How a helical minibinder meets methylmalonyl-CoA epimerase

Our target today is mitochondrial methylmalonyl-CoA epimerase, and the binder is a small helical protein of 65 residues. Please keep one thing in mind: the structures, and every gain, loss or tie I describe, are computed, not measured. Whether any of these designs really binds is unknown.

The target chain: MIRYTSKLFNSNSIRSFTTNNNSKIGQIIGSIGVGKLNHVAIAVPNLKESMDLYRNVLGADVSEPADQIEHGVTTVFVGLENTKIELLYPLGDKSPIEKFLQKNPAGGIHHICLEVDDIYKAVDTLLKENVKIIDPKPKIGAHGKPVVFLHPKSMNGVLVELEQK

The starting binder: SSRDTDAAYAYFIAYFMFKRLEKEPELAGAYTLEERFEAVEKYLKELGYSDEVVEEAMRDLRAAN

This is the structural model for those sequences.
């Protein structure tokens, strides 16, 4: 078994774990268990047109639209071999993505979603590392799993969703 | 990225935080409609959005509720 904390962080097997053990605190390596890219969410101005492009021109598997009334969006999944694209279209008046489409009339990548092994541990770790979490109490997302969003200013301008594996 | 990006995400955040406080008002002591708007506005400022961006997001949020 490979030990990450031994001599690399000024730790000894008995007592020196204290001198170098703590140097791993500033580096999150697998500790929150980010595994795979669950999806890339793209807000689109014309859902049917985008579905037809992915299905008929790009040859991808495209789901039926699903209305997420409580989230104010209609979602469509474009299945790929290793991830999926989530097409987002406004549902209802004053959808939460309406402003995004007003500012980006052609559409665009709204957020990405990363899977984590333990979202509650991930939140605790991210807070200790001063990563801004929009709402640190995870909620059940559109996929039936607990999720949180990380503030874009902590993530190089990208809205990042974490989803419980 | 810039003010347009901030405006888009500020409203997204405001929308979902407002809905969160509808279900869990104790999180901010926000038991009336106006207290919820005030709590969301305060939160957007704490996230570092400019007054201009916050005002725009709050206008949109009030219009939605």
């Amino acid at each position: 078994m490979i030990r990450y904390t031994s001599k690399l962080f000024n730790s000894n097997s008995i007592r020196s774990f204290t001198t170098n053990n703590n140097s791993k605190i500033g580096q999150i390596i697998g500790s929150i268990g980010v595994g795979k890219l669950n999806h890339v969410a793209i807000a689109v101005p014309n859902l049917k047109e985008s579905m037809d492009l992915y299905r008929n021109v790009l040859g991808a598997d495209v789901s039926e639209p699903a209305d997420q009334i409580e989230h104010g969006v209609t979602t469509v999944f474009v299945g790929l071999e290793n991830t999926k694209i989530e097409l987002l279209y406004p549902l209802g008046d004053k959808s939460p993505i309406e402003k995004f489409l007003q500012k980006n009339p052609a559409g665009g990548i709204h957020h990405i979603c990363l899977e984590v092994d333990d979202i509650y541990k991930a939140v605790d770790t991210l807070l200790k590392e001063n990563v801004k979490i929009i709402d640190p109490k995870p909620k059940i997302g559109a996929h039936g799993k607990p999720v949180v969003f990380l503030h874009p200013k902590s993530m190089n301008g990208v809205l990042v969703e974490l989803e419980q594996k | 990225s810039s003010r347009d990006t901030d405006a888009a995400y500020a409203y997204f955040i405001a929308y979902f935080m407002f809905k969160r406080l509808e279900k869990e008002p104790e999180l901010a002591g926000a038991y009336t409609l106006e207290e919820r708007f005030e709590a969301v506005e305060k939160y957007l400022k704490e996230l570092g959005y400019s007054d201009e961006v916050v005002e725009e997001a709050m206008r949109d949020l009030r219009a939605a509720n």

Most of the starting contact comes from the binder's helix 1. Its Tyr9 and Phe12 share a largely greasy patch with the target's Phe100, His110, Phe149, Pro152 and Leu159. Binder Tyr11, Tyr15 and Phe16 gather around the target's Pro96. Around that core the target is rich in lysine, and the binder answers with acids: Asp4 pairs with target Lys103, Glu24 with Lys137, and Glu56 and Asp60 with Lys99. Binder Tyr43 and Leu47, on helix 2, cover target Ile134 and His151. Each variant below changes the best design so far, which I'll call the incumbent.

1. First come D4E, on helix 1, and L47Y, on helix 2. The D4E and L47Y variant's engagement with the target likely fades. In the incumbent, binder Asp4 holds a salt bridge with target Lys103; Glu4 keeps the charge but only grazes that lysine. Tyr47 still covers target His151 and adds Lys132. The lost salt bridge may outweigh the added contact, though the two mutations can't be separated. The starting design remains the incumbent.

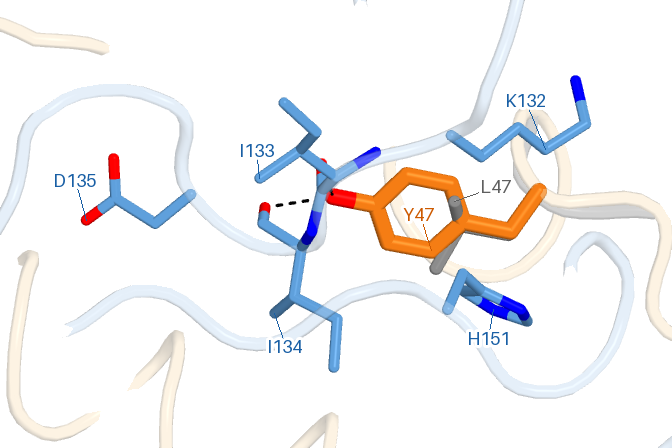
Close-up of L47Y, with the old side chain in gray, the new one in orange, and target residues including Lys132, Ile134 and His151 in blue. The close-ups each come from a single predicted structure, whose polar contacts are dashed; some don't hold up in repeat predictions, and the text doesn't count them.

2. Next, R3E and A7E, both on helix 1. As for R3E and A7E, the binder is predicted to end up binding worse. Residue 3 has no steady partner before or after. Glu7 does gain a salt bridge with target Lys103, but binder Asp4 already has one there, and Asp4 loses its packing against that lysine. Perhaps a second acid on the same lysine adds little. Binder Tyr49 also slips off target His151. The incumbent stands.

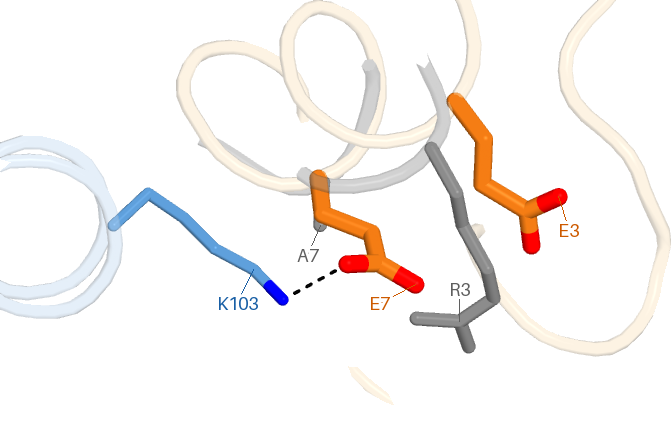
Close-up of R3E and A7E beside the target's Lys103.

3. Now Y9F on helix 1, with D60A on helix 3. The Y9F and D60A variant should bind the target less tightly than the running best. Phe9 keeps all of Tyr9's packing, on target Phe100, His110, Pro152 and Leu159, but gives up the hydrogen bond to the backbone of His110. Ala60 gives up the salt bridge with target Lys99. So the shape survives while two polar links vanish, which may explain the drop. Neither mutation is kept.

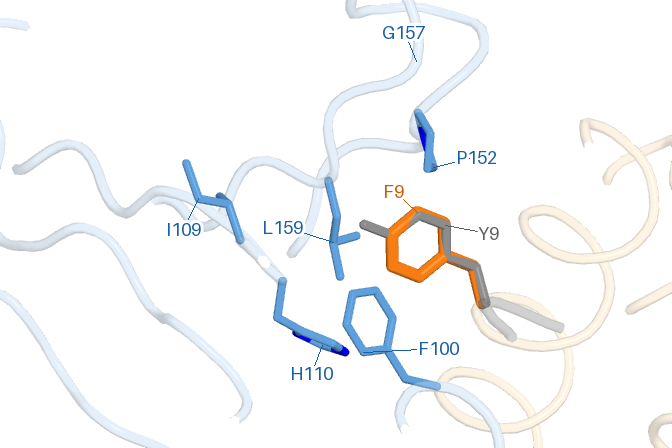
Close-up of Y9F among target residues Phe100, His110, Pro152 and Leu159.

4. Here's Y11F on helix 1, together with E24R in a loop. My read on Y11F and E24R: probably a loss in affinity, and a large one. Phe11 still packs on target Pro96 and Lys99 but drops Tyr11's hydrogen bond to the backbone of Lys94. Arg24 trades a salt bridge with target Lys137 for one with Asp135, and now sits near Lys139, a like charge. Binder Arg20 also loses its packing on Lys137. Both the lost hydrogen bond and the reversed charge could contribute. The incumbent is unchanged.

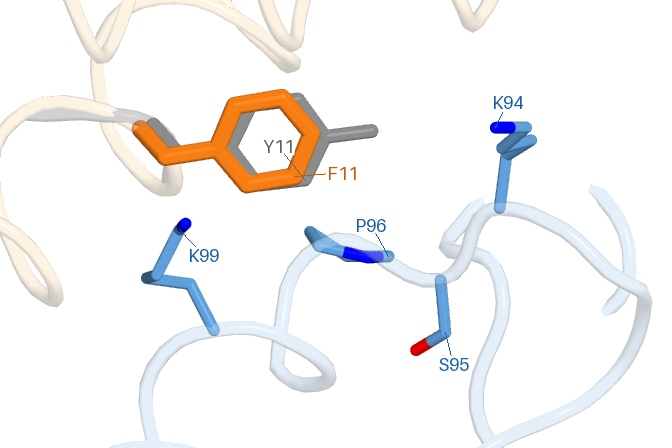
Close-up of Y11F beside target residues Lys94, Ser95, Pro96 and Lys99.

5. Y11L and F16M both fall on helix 1. Think of Y11L and F16M as a downgrade to binding, predicted to be a severe one. In the incumbent, binder Tyr11 and Phe16 both rest on target Pro96, with Tyr11 also reaching Lys94 and Lys99, and Phe16 reaching His71. For the variant, the modelling finds no placement worth trusting, so there are no new contacts to interpret. Losing two aromatic rings at once may be too much here. The starting design holds its place.

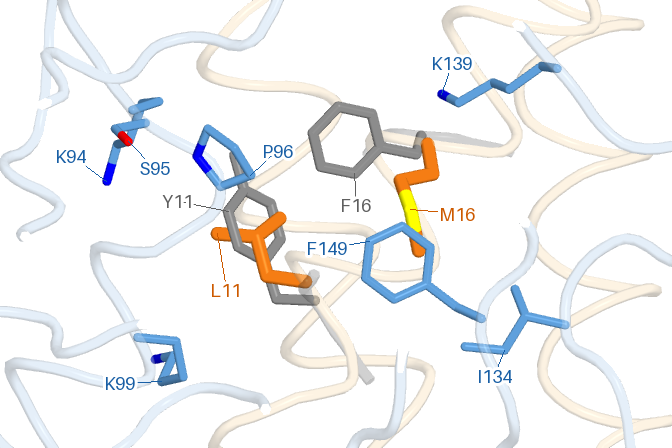
Close-up of Y11L and F16M, with target residues including Lys94, Pro96, Lys99 and Ile134.

6. E24R returns, this time with L47A on helix 2. The E24R and L47A variant's engagement with the target likely fades. Arg24 finds no steady partner, where Glu24 had a salt bridge with target Lys137. Ala47 still touches His151, with a much smaller side chain. Some neighbors gain: binder Ile13 reaches His151 and Tyr49 reaches Lys153. Others lose, with Phe16 leaving Pro96 and Arg20 leaving Lys137. The missing acid is one plausible cause. Nothing carries forward.

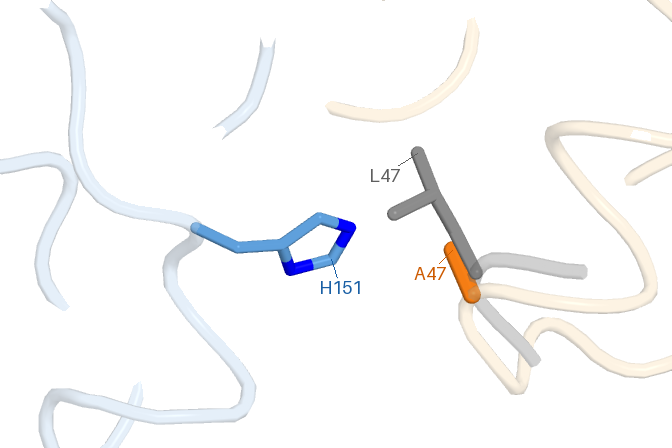
Close-up of L47A beside the target's His151.

7. F12Q sits on helix 1 and E46A on helix 2. As for F12Q and E46A, the binder is expected to end up binding worse. Phe12 packs on target Pro96, Ile97, His110, Phe149 and Leu159. Gln12 keeps only Pro96 from that set, plus a new hydrogen bond to His110. A polar side chain probably suits this mostly greasy patch poorly. Residue 46 has little contact in either version, and binder Arg20 loses its hydrogen bond to the backbone of Lys137. The incumbent remains.

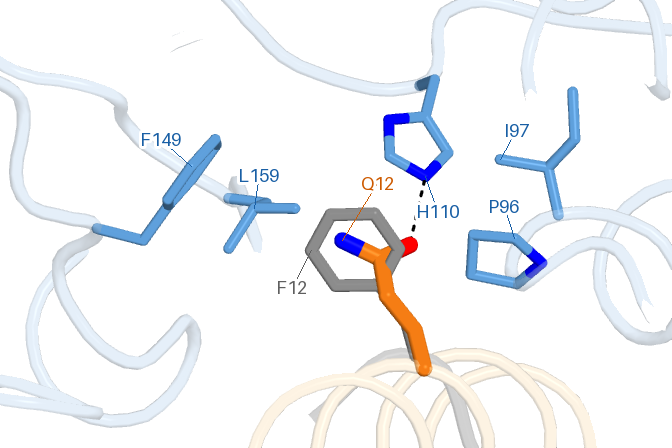
Close-up of F12Q among target residues Pro96, Ile97, His110, Phe149 and Leu159.

8. This one carries four mutations: A8I and Y9F on helix 1, P25E in a loop, and D60L on helix 3. The A8I, Y9F, P25E and D60L variant should bind the target far less tightly than the running best. Before the change, binder Ala8 packs on target Lys99 and Phe100, Tyr9 fills its patch, and Asp60 pairs with Lys99; Pro25 touches nothing steadily. Afterward the predicted pose is too uncertain to read, so the contacts can't say which mutation matters. All four are dropped.

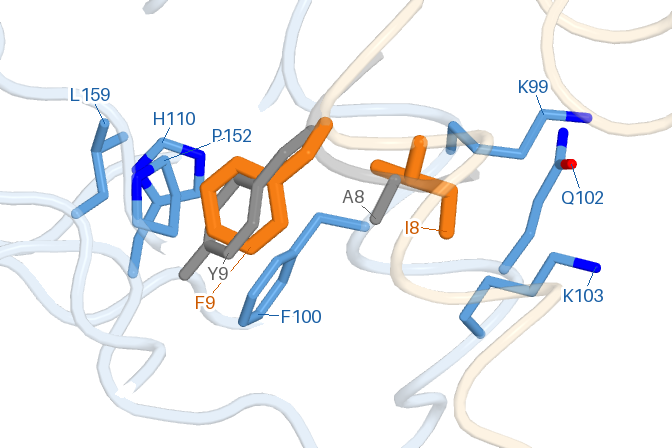
Close-up of A8I and Y9F, the variant laid onto the earlier design's pose, near target residues Lys99, Phe100, His110 and Leu159.

9. Y11W is on helix 1 and A28L in a loop. Here's my read on Y11W and A28L: probably a gain in affinity. Trp11 keeps Tyr11's packing on target Pro96 and Lys99, adds Lys94, and hydrogen-bonds to the backbone of Ser95 instead of Lys94. The larger aromatic surface probably helps. Leu28 has no steady contact of its own, though its neighbor Leu27 now packs on target Lys137. Both mutations carry forward, and this variant becomes the incumbent.

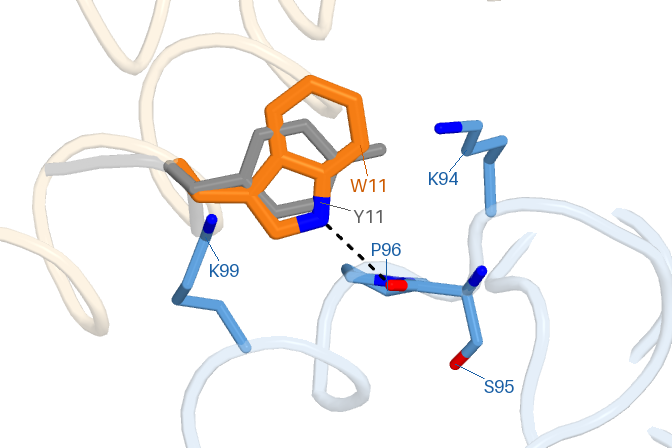
Close-up of Y11W beside target residues Lys94, Ser95, Pro96 and Lys99.

10. On the new incumbent, D4Y and Y15I both change helix 1. Think of D4Y and Y15I as a downgrade to binding, a large one by prediction. Tyr4 still packs on target Lys103 but has no charge to offer it, so the salt bridge goes. Ile15 still packs on Pro96, without an aromatic ring. Next door, binder Phe16 leaves target His71 and Pro96 for Ile134 and Asp135. The lost charge pairing is a likely contributor, but the pair stays tangled. The incumbent keeps Asp4 and Tyr15.

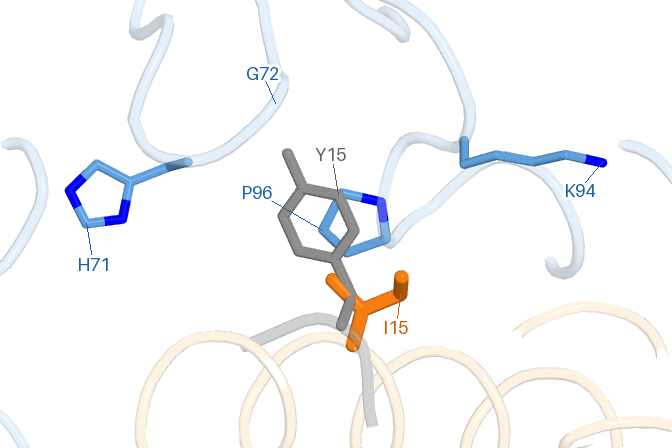
Close-up of Y15I, with target residues His71, Gly72, Lys94 and Pro96.

11. Four again: F12K and Y15V on helix 1, L27I in a loop, and Y43M on helix 2. The F12K, Y15V, L27I and Y43M variant's engagement with the target likely fades, and steeply. The incumbent has binder Phe12 on target Pro96, His110, Phe149 and Leu159, Tyr15 on Pro96, Leu27 on Lys137, and Tyr43 on Ile134. No dependable pose emerges for the variant. Putting a charged lysine where Phe12 meets greasy residues is a reasonable suspect, but only that. The incumbent survives intact.

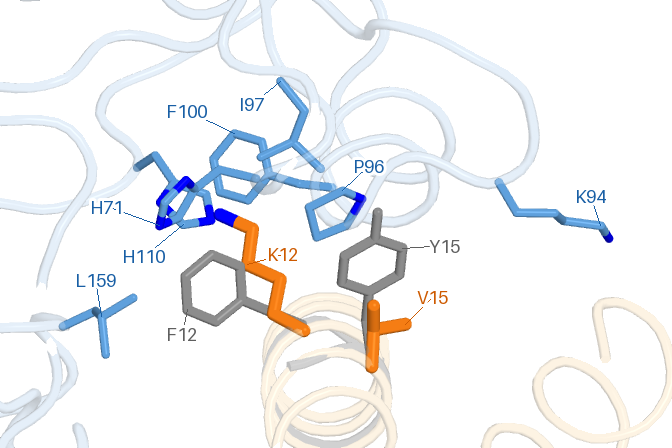
Close-up of F12K and Y15V, the variant laid onto the earlier design's pose, near target residues His71, Pro96, His110 and Leu159.

12. Over to helix 3, for E56K and A64M. As for E56K and A64M, the binder ends up binding worse, according to the prediction. Glu56 forms a salt bridge with target Lys99; Lys56 puts a matching positive charge beside it. That swap from attraction to repulsion probably hurts. Met64 packs on target Lys94, just as Ala64 does. Small gains appear elsewhere, with binder Arg20 on Lys139 and Tyr43 on Pro136, yet the total still falls. Glu56 and Ala64 stay.

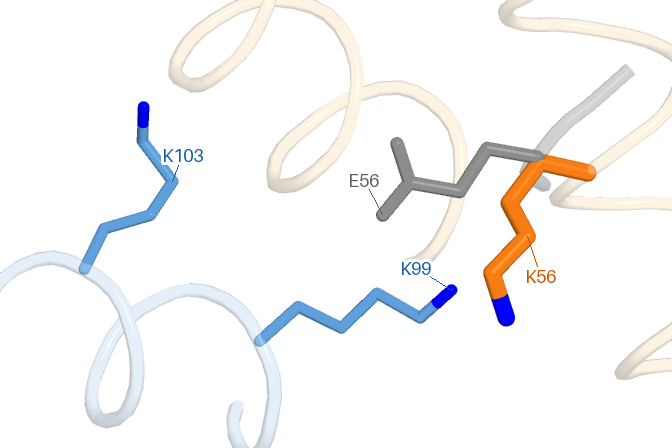
Close-up of E56K beside the target's Lys99 and Lys103.

13. Next, Y9F, W11H and Y15F on helix 1, with D60Q on helix 3. The Y9F, W11H, Y15F and D60Q variant should bind the target much less tightly than the running best. The incumbent's Tyr9 and Trp11 each hydrogen-bond to the target's backbone, at His110 and Ser95, while Tyr15 packs on Pro96 and Asp60 pairs with Lys99. The variant's position on the target can't be modelled with confidence, so no single mutation can be blamed. The incumbent is retained.

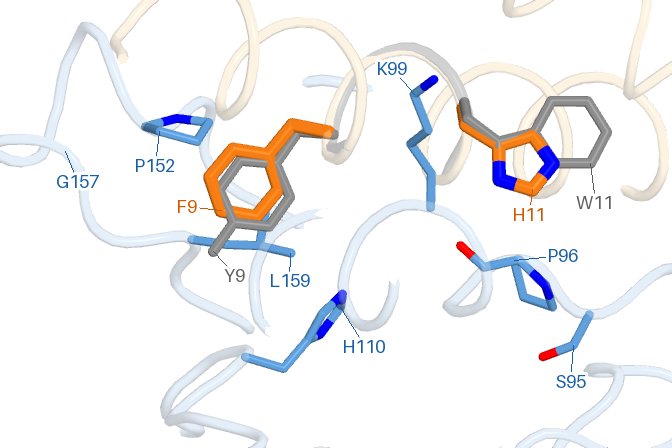
Close-up of Y9F and W11H, with target residues including Ser95, Pro96, Lys99 and His110.

14. F12Q comes back, now with Y43L on helix 2. Here's my read on F12Q and Y43L: probably a loss in affinity, and a big one. Gln12 again hydrogen-bonds to target His110 and keeps Pro96, but loses Phe149 and Leu159. Leu43 loses Tyr43's hydrogen bond to the backbone of Ile134 and most of its contact there. Binder Tyr9 also lets go of Phe100 and the His110 backbone. A polar residue in a greasy patch again looks costly. Phe12 and Tyr43 remain.

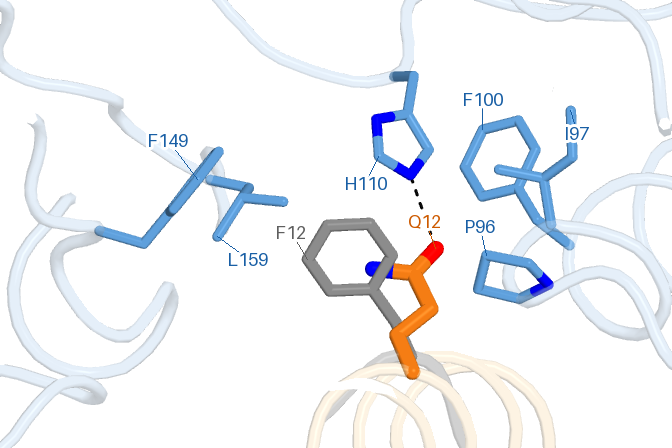
Close-up of F12Q among target residues Pro96, Phe100, His110, Phe149 and Leu159.

15. Y15W is on helix 1, and Y49H in a loop. Think of Y15W and Y49H as an upgrade to binding, as far as the modelling goes. Tyr15 packs only on target Pro96. Trp15 keeps that and adds His71, Gly72 and a hydrogen bond to the backbone of Lys94. His49 exchanges Tyr49's packing on target His151 for a hydrogen bond to it. The broader aromatic side chain at 15 probably contributes. Both mutations are kept, and we have a new incumbent.

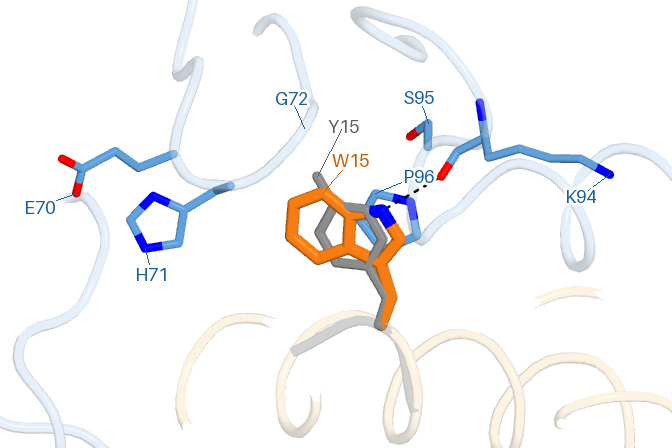
Close-up of Y15W, with target residues including His71, Gly72, Lys94 and Pro96.

16. Finally, S2E, A7I and F16Y on helix 1, with Y43L on helix 2. The S2E, A7I, F16Y and Y43L variant's engagement with the target likely intensifies. Phe16 packs on target His71 and Pro96; Tyr16 turns to Ile134, Asp135, Lys139 and Phe149, with a hydrogen bond to Asp135. Ile7 now packs on Lys103. Glu2 has no steady contact, and Leu43 gives up Tyr43's hydrogen bond. Tyr16's added polar link may help offset that. All four mutations carry forward.

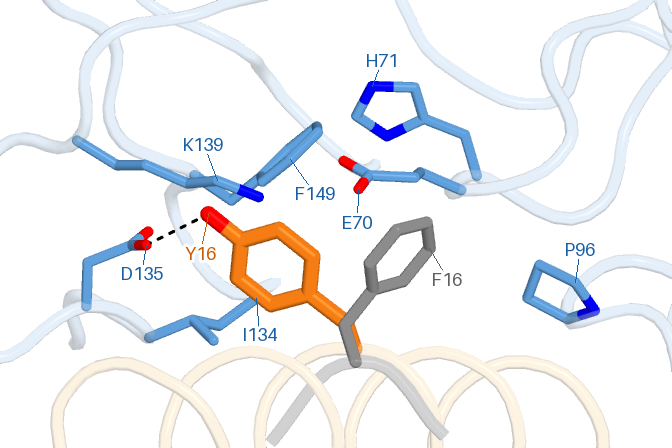
Close-up of F16Y, with target residues including His71, Ile134, Asp135, Lys139 and Phe149.

That last variant is the overall best, and it is predicted to bind far better than the starting design.

The final binder: SERDTDIAYAWFIAWYMFKRLEKEPELLGAYTLEERFEAVEKLLKELGHSDEVVEEAMRDLRAAN

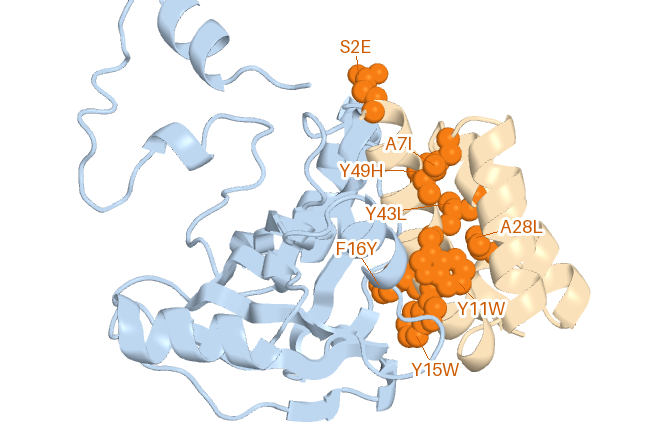
The whole final complex, target in pale blue and binder in pale orange, with side chains that differ from the start shown as orange spheres.

So what does this target want? The predictions favor a helix 1 rich in large aromatics that can also hydrogen-bond. Trp11 and Trp15 flank target Pro96 and reach nearby backbone; Phe, Leu or His at 11, and Ile, Val or Phe at 15, appear only in weaker variants. Tyr16 suits the stretch around Ile134 and Asp135. Phe12 belongs with His110, Phe149 and Leu159, and Gln or Lys there never comes out ahead. Tyr9 looks worth keeping, but Y9F always arrives alongside a change at Asp60, so the two can't be told apart.

Around that core, the target's lysines favor acids: Asp4 for Lys103, and Glu56 and Asp60 for Lys99. Glu24 is best left alone too, since both variants with Arg there fare worse. An extra acid is no guarantee, as A7E shows; Ile7 sits in the best design. On helix 2, Leu47 outlasts Tyr and Ala, while Leu43 appears in one losing variant and one winning one, so it seems tolerable in the right company.

What to avoid, then, is polar or charged residues in the greasy patch, positive charge beside the lysines, and trading away the big aromatics of helix 1. Most of these mutations travel in groups, so treat each lesson as a strong hint, not a proof.